# Side-chain changes in a minibinder against adenylosuccinate synthetase

A loop tryptophan marked one side of the target site on bacterial adenylosuccinate synthetase, an enzyme of purine biosynthesis. The starting design, an 83-residue minibinder, met this site mainly through its first strand and first helix.

Target sequence: MATGSGLGPRYVDYVLGIIKAYSTRVGAGPFPTELFDETGEFLCKQGNEYGATTGRRRRTGWLDSVAIRRAVQINSLSGFCLTKLDVLDGLKEVKICVAYRMPDGREVTTTPLAADDWQGIEPIYETMPGWSESTFA

Starting binder: QNLNGRLFPLHIILIYYSDDDDDDKMPKPNLKPVREILRFGRRLLKEIGFAGNAHISVLYVSKKETAAEIARQADAAVERARQ

The two are predicted to dock like this:
């Protein structure tokens, strides 16, 4: 695959980004929706989110619509293909981050521009029922 | 450049892997969770500002297929949804 989503939507009529139904991050950096509990471990195991050569656990967390909306705006995307939804099978609840709570108490729906501005941000979630049955039958 | 199809802002791609060439043994999508899956998808659409609805596409994939073949199947599913 060429540079993944390297072509911006302005070069094609209909461009879909590809996302997972949950968030992951390799390496350091801000990850507002990161989970450190049993759910984070569940996502990691069910999604097989380990580094191919190192075996290190990737960072996992809930889907972050604030980050996705930023990506849509920057890349002028037409929509998305949502993948790996089966990883969420069996959870009682599923969540989407819809905003960030800033350290000063403001609720924002945009991502910070500078790395230092990410400090102290808390995700604000919309919680929905999960599904206990597999998407496979 | 006549675009005669529907343009869905969200394609939910469910991939089923088959170990068997026999169609009688291939798994079928479990429709019981579809309401919750669509609720999840519609909430995502709302938050990212896209008008429209989600489309669910099902892919049946042999374990022997490459990533490139799977990507082509996903592209075809998107095109079928558009007509």

All structures were predicted, and every outcome came from comparing computed interfaces, not from measurement. Each variant was made from, and judged against, the best design so far, called the reference. Changes were always in the binder.

## 1. Tyr17Glu

Tyr17Glu outperformed the starting design in silico and became the reference. Neither residue at this first-strand position kept a steady contact with the target. Elsewhere, binder Phe8 replaced binder Phe50 against target Ser78, Gly79 and Phe80, but the contacts did not clearly explain the gain.

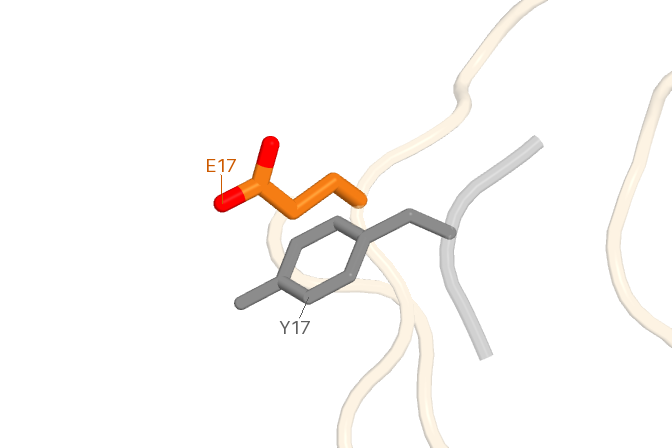
Tyr17Glu, with the old side chain gray and the new one orange; target residues, blue in close-ups, were too distant to draw. Dashes in these pictures mark polar contacts in a single prediction; only those that persist from model to model count as bonds in the text.

## 2. Ile48Asn

Ile48Asn was predicted to destabilize the complex and was dropped. In the first helix, isoleucine had rested against target Ile68, Arg69 and Phe80, whereas asparagine only grazed Arg69 and Val72. A polar amide probably suited this largely nonpolar patch poorly.

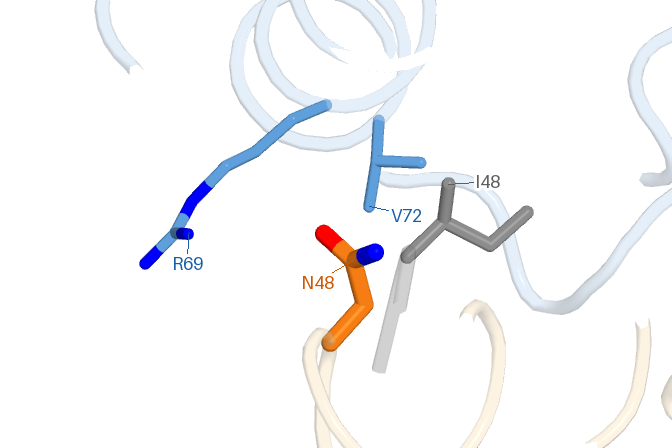
Ile48Asn beside target Arg69 and Val72.

## 3. Leu10Phe + Pro33Val

Leu10Phe + Pro33Val outperformed the reference by a wide margin in silico, and both changes were carried forward. On the strand, Leu10 had touched target Phe80, while the larger phenylalanine also reached Val72, Leu77, Ser78 and Gly79. In the helix, Val33 kept proline's contact with target Trp131 but not those with Glu133 and Thr135.

The binder shifted, its His11 and Ile13 gaining backbone hydrogen bonds to target Ser78 and Phe80, respectively, as its Phe8 left that patch. The new ring may have anchored this strand pairing, and removing proline may have eased the helix, but neither change was tested alone.

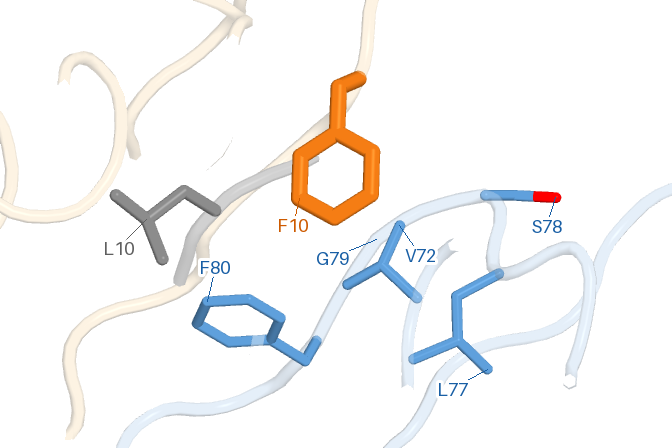
Leu10Phe with target Val72, Leu77, Ser78, Gly79 and Phe80.

## 4. Leu3Gln

Leu3Gln roughly matched the reference in silico and was not kept. Neither side chain at this loop position engaged the target consistently.

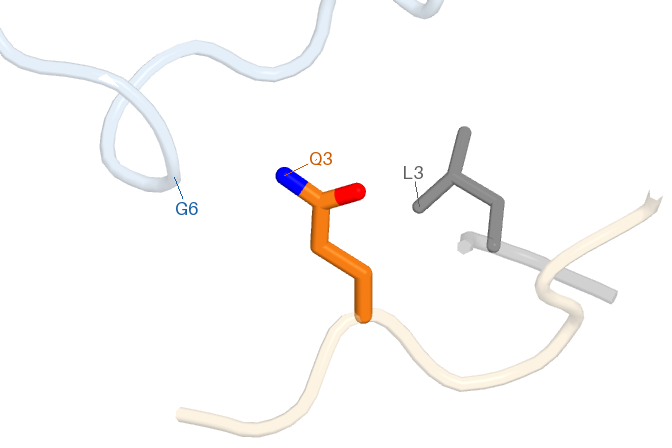
Leu3Gln near target Gly6.

## 5. Ile15Ser

The Ile15Ser variant underperformed in silico. Isoleucine had lain against target Cys81 and Thr83 while its backbone paired with Leu82; serine merely brushed Phe136. The binder moved, and its Phe10 lost target Val72, Leu77 and Ser78. A branched, nonpolar side chain probably helped hold the strand in place.

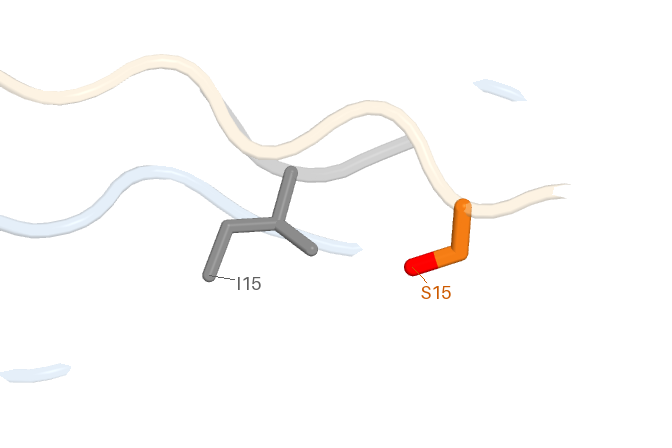
Ile15Ser, with no target residue near enough to draw.

## 6. Ile13Tyr

Ile13Tyr was predicted to destabilize the complex. Tyrosine preserved this strand position's contacts with target Leu16 and Cys81 and its backbone bonds to Phe80 and Leu82, and added a hydrogen bond to Tyr14. However, binder Ile12 lost target Leu82, and binder Lys63 lost target Asp86. Accommodating the ring may have cost more than the new bond returned.

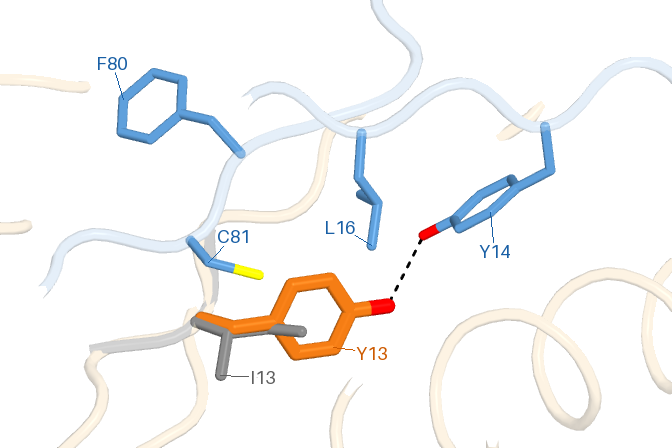
Ile13Tyr with target Tyr14, Leu16, Phe80 and Cys81.

## 7. Leu3Phe

Leu3Phe left predicted stability about the same and was not retained. Like leucine, the aromatic ring found no lasting partner on the target.

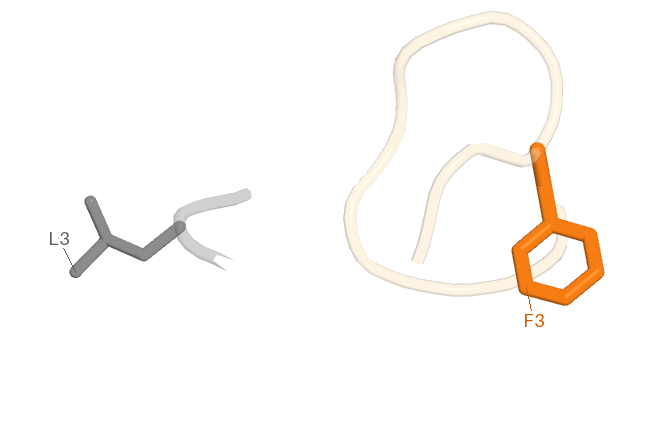
Leu3Phe, with no target residue in drawing range.

## 8. Leu3Phe + Glu47Tyr

Together, Leu3Phe + Glu47Tyr performed on a par with the reference in silico, so the reference stood. Binder position 3 remained unengaged. In the helix, Glu47 had touched target Ser65 and Val98, with a backbone hydrogen bond to Arg69. Tyrosine kept Val98 and hydrogen-bonded to target Glu126, while binder Arg43 lost packing against target Ile96 and Glu126. Gains and losses may have cancelled.

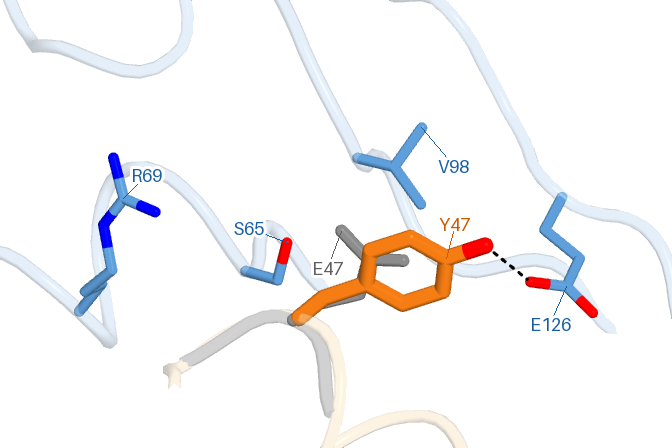
Glu47Tyr with target Ser65, Arg69, Val98 and Glu126.

## 9. Ile13Met + Leu44Trp

Ile13Met + Leu44Trp was predicted to destabilize the complex severely. In the helix, Leu44 had fitted among target Leu63, Ser65, Phe80 and Leu82. Tryptophan reached Ile19, Ile68 and Ile96 and hydrogen-bonded to Ser65, but lost Leu82. On the strand, methionine gave up target Leu16 and the backbone bond to Phe80, and the binder shifted. The bulky indole may have displaced it, although the flexible methionine could also have contributed.

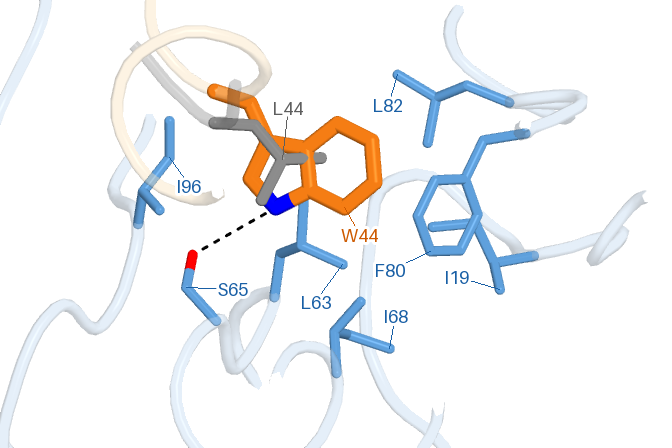
Leu44Trp among target Ile19, Leu63, Ser65, Ile68, Phe80, Leu82 and Ile96.

## 10. Leu3Gly + Glu47Leu

Leu3Gly + Glu47Leu was essentially neutral in silico and was not adopted. Glycine, like leucine before it, made no steady contact. Leu47 kept target Ser65 and Val98 and added Ile96 but lost the backbone bond to Arg69, suggesting that glutamate's charge was dispensable here.

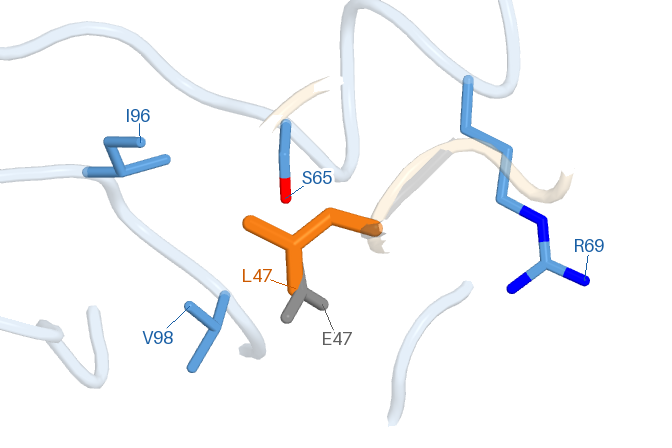
Glu47Leu with target Ser65, Arg69, Ile96 and Val98.

## 11. Glu47Tyr

On its own, Glu47Tyr neither outperformed nor underperformed the reference in silico and was set aside. Tyrosine again traded target Ser65 and Arg69 for a hydrogen bond to Glu126, apparently an even exchange.

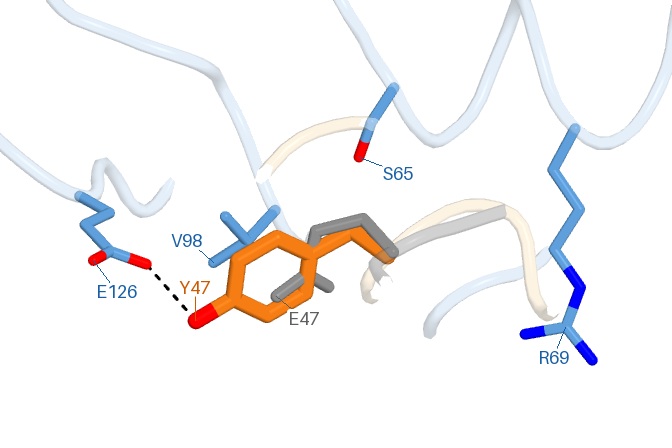
Glu47Tyr beside target Ser65, Arg69, Val98 and Glu126.

## 12. Ile37Val + Arg43Gln

The helix variant Ile37Val + Arg43Gln greatly underperformed in silico. Valine still touched target Leu85 and Trp131. Glutamine retained arginine's packing against target Ile96, Glu126 and Met128 but, being uncharged, lost the salt bridge to Glu126. That loss was a plausible cause, though the smaller valine could not be ruled out.

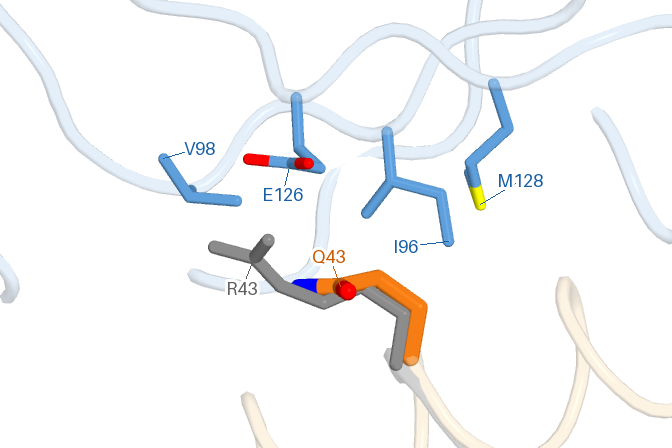
Arg43Gln with target Ile96, Val98, Glu126 and Met128.

## 13. Lys28Pro

Predicted stability was little altered by Lys28Pro, which was not kept. This loop position had no persistent target contact in either the reference or the variant, which may explain why a rigid proline was tolerated.

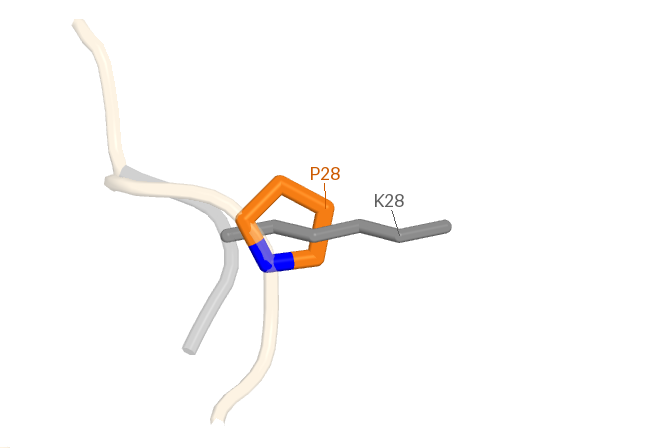
Lys28Pro, with no target residue close enough to show.

## 14. Ile15Pro

Ile15Pro underperformed the reference in silico. Proline, which has no backbone amide hydrogen, lost the pairing with target Leu82 and exchanged Cys81 and Thr83 for Asp86. As with serine, the binder moved and its Phe8 returned to target Ser78 in place of Phe10. Both results suggested a need for a nonpolar residue that favors strands.

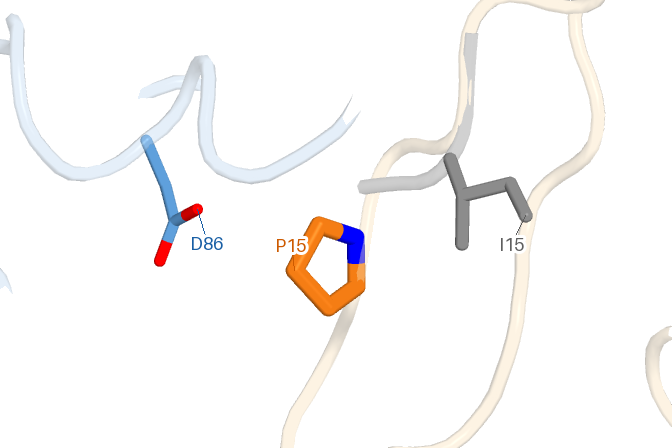
Ile15Pro beside target Asp86.

## 15. Phe40Asp

A large destabilization was predicted for Phe40Asp. From the middle of the helix, phenylalanine had filled a pocket of target Leu63, Leu82, Leu85, Val94, Ile96, Met128 and Trp131. Aspartate retained only Met128, and the binder was repositioned. A short, charged side chain probably could neither fill this hydrophobic space nor tolerate burial there.

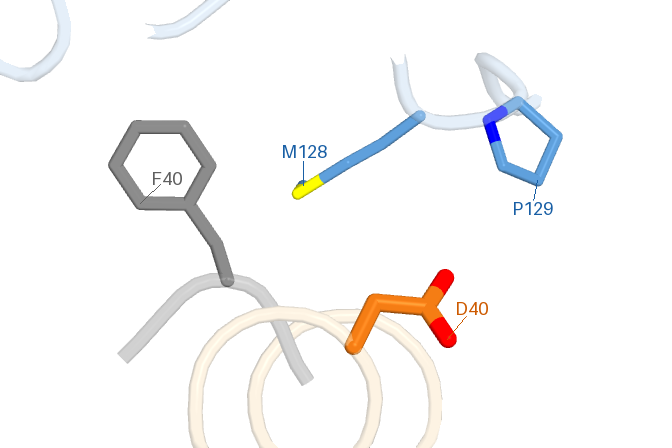
Phe40Asp with target Met128 and Pro129.

## 16. Ala67Asp

Ala67Asp came out about level with the reference in silico and was not carried forward. In the second helix, neither alanine nor aspartate held any regular contact with the target.

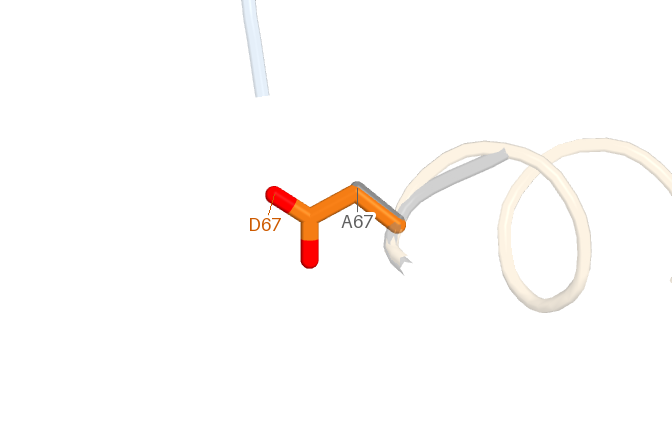
Ala67Asp, with the target too distant to draw.

## 17. Ile37Ala + Phe40Leu

Ile37Ala + Phe40Leu underperformed heavily in silico. Alanine kept target Leu85 but lost Trp131, leucine retained only Val94 and Met128 of the pocket, and the binder shifted. Both replacements were nonpolar, so lost volume was the likely problem, though their separate shares were unknown.

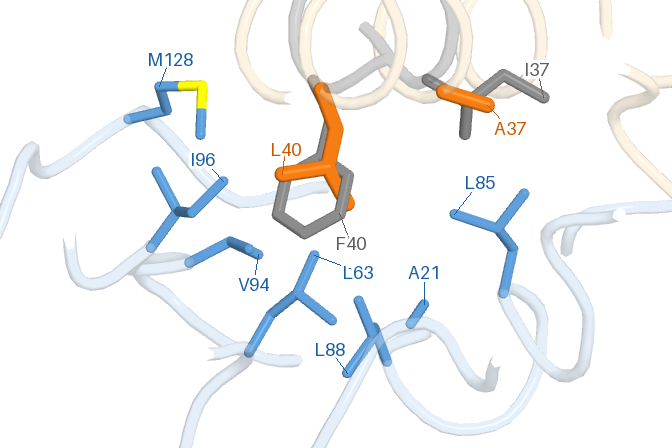
Ile37Ala + Phe40Leu with target Leu63, Leu85, Val94, Ile96 and Met128.

## 18. Glu36Arg + Phe40Ser

Glu36Arg + Phe40Ser was predicted to destabilize the complex sharply. Glu36 had leaned from the helix onto target Trp131, whereas arginine found no stable partner. Serine only skimmed target Met128, and the binder settled differently. The vacated pocket probably mattered, since every variant lacking Phe40 fared similarly, but arginine may have added to the loss.

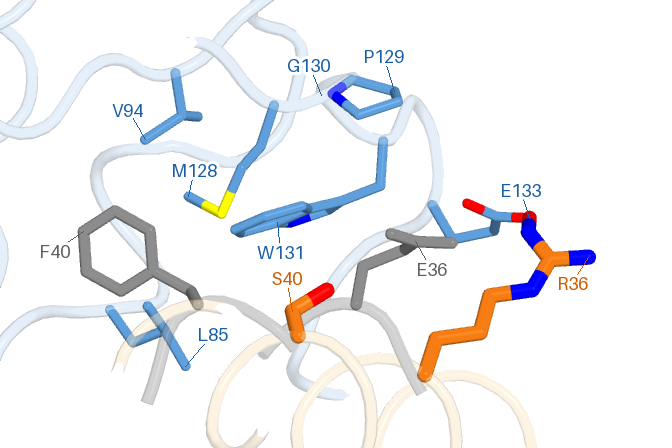
Glu36Arg + Phe40Ser with target Leu85, Val94, Met128, Trp131 and Glu133.

## 19. Val33Asn + Leu44Tyr

In silico, Val33Asn + Leu44Tyr underperformed by a wide margin. Asparagine kept target Trp131 and added a hydrogen bond to the Ser132 backbone. Tyrosine kept leucine's partners and added target Ile19, Ile68 and Ile96, while binder Ile15 and Lys63 lost target Cys81 and Asp86, respectively. The contacts did not readily explain so large a drop. Crowding at position 44 would fit the tryptophan variant too, but neither aromatic change was isolated.

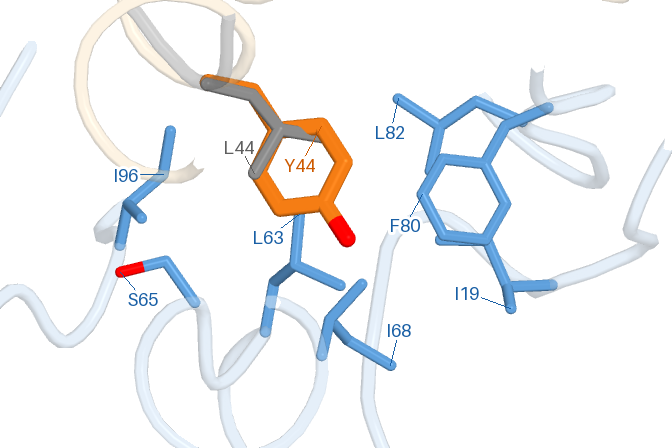
Leu44Tyr among target Ile19, Leu63, Ser65, Ile68, Phe80, Leu82 and Ile96.

## The final design and the target's preferences

The best design was variant 3, carrying Leu10Phe + Tyr17Glu + Pro33Val. It far outperformed the start in silico, and its interface was predicted with confidence.

Final binder: QNLNGRLFPFHIILIYESDDDDDDKMPKPNLKVVREILRFGRRLLKEIGFAGNAHISVLYVSKKETAAEIARQADAAVERARQ

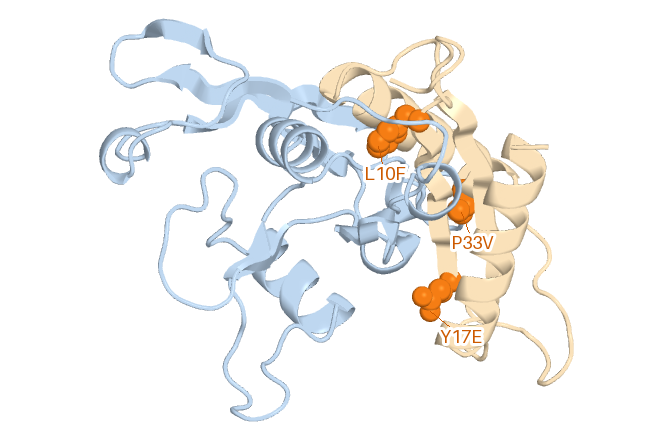
The final complex, with the target pale blue, the binder pale orange and the side chains that differ from the start as orange spheres.

The predictions favored a binder strand paired with the backbone of target Ser78, Phe80 and Leu82, bearing isoleucine at positions 13 and 15. Phenylalanine at 10 was favored jointly with valine at helix position 33. Glutamate at 17 also helped, for unclear reasons, despite lying near the like-charged target Asp86.

Along the binder helix, the predictions favored Phe40 in the hydrophobic pocket, full-sized aliphatic side chains at 37, 44 and 48, and Arg43 opposite target Glu126, although the evidence for 37, 43 and 44 came only from paired changes. Positions 3, 28, 47 and 67 tolerated what was tried. The changes to avoid, as modelled, were smaller residues at 40, large aromatics at 13 or 44, a polar residue at 48, and serine or proline at 15.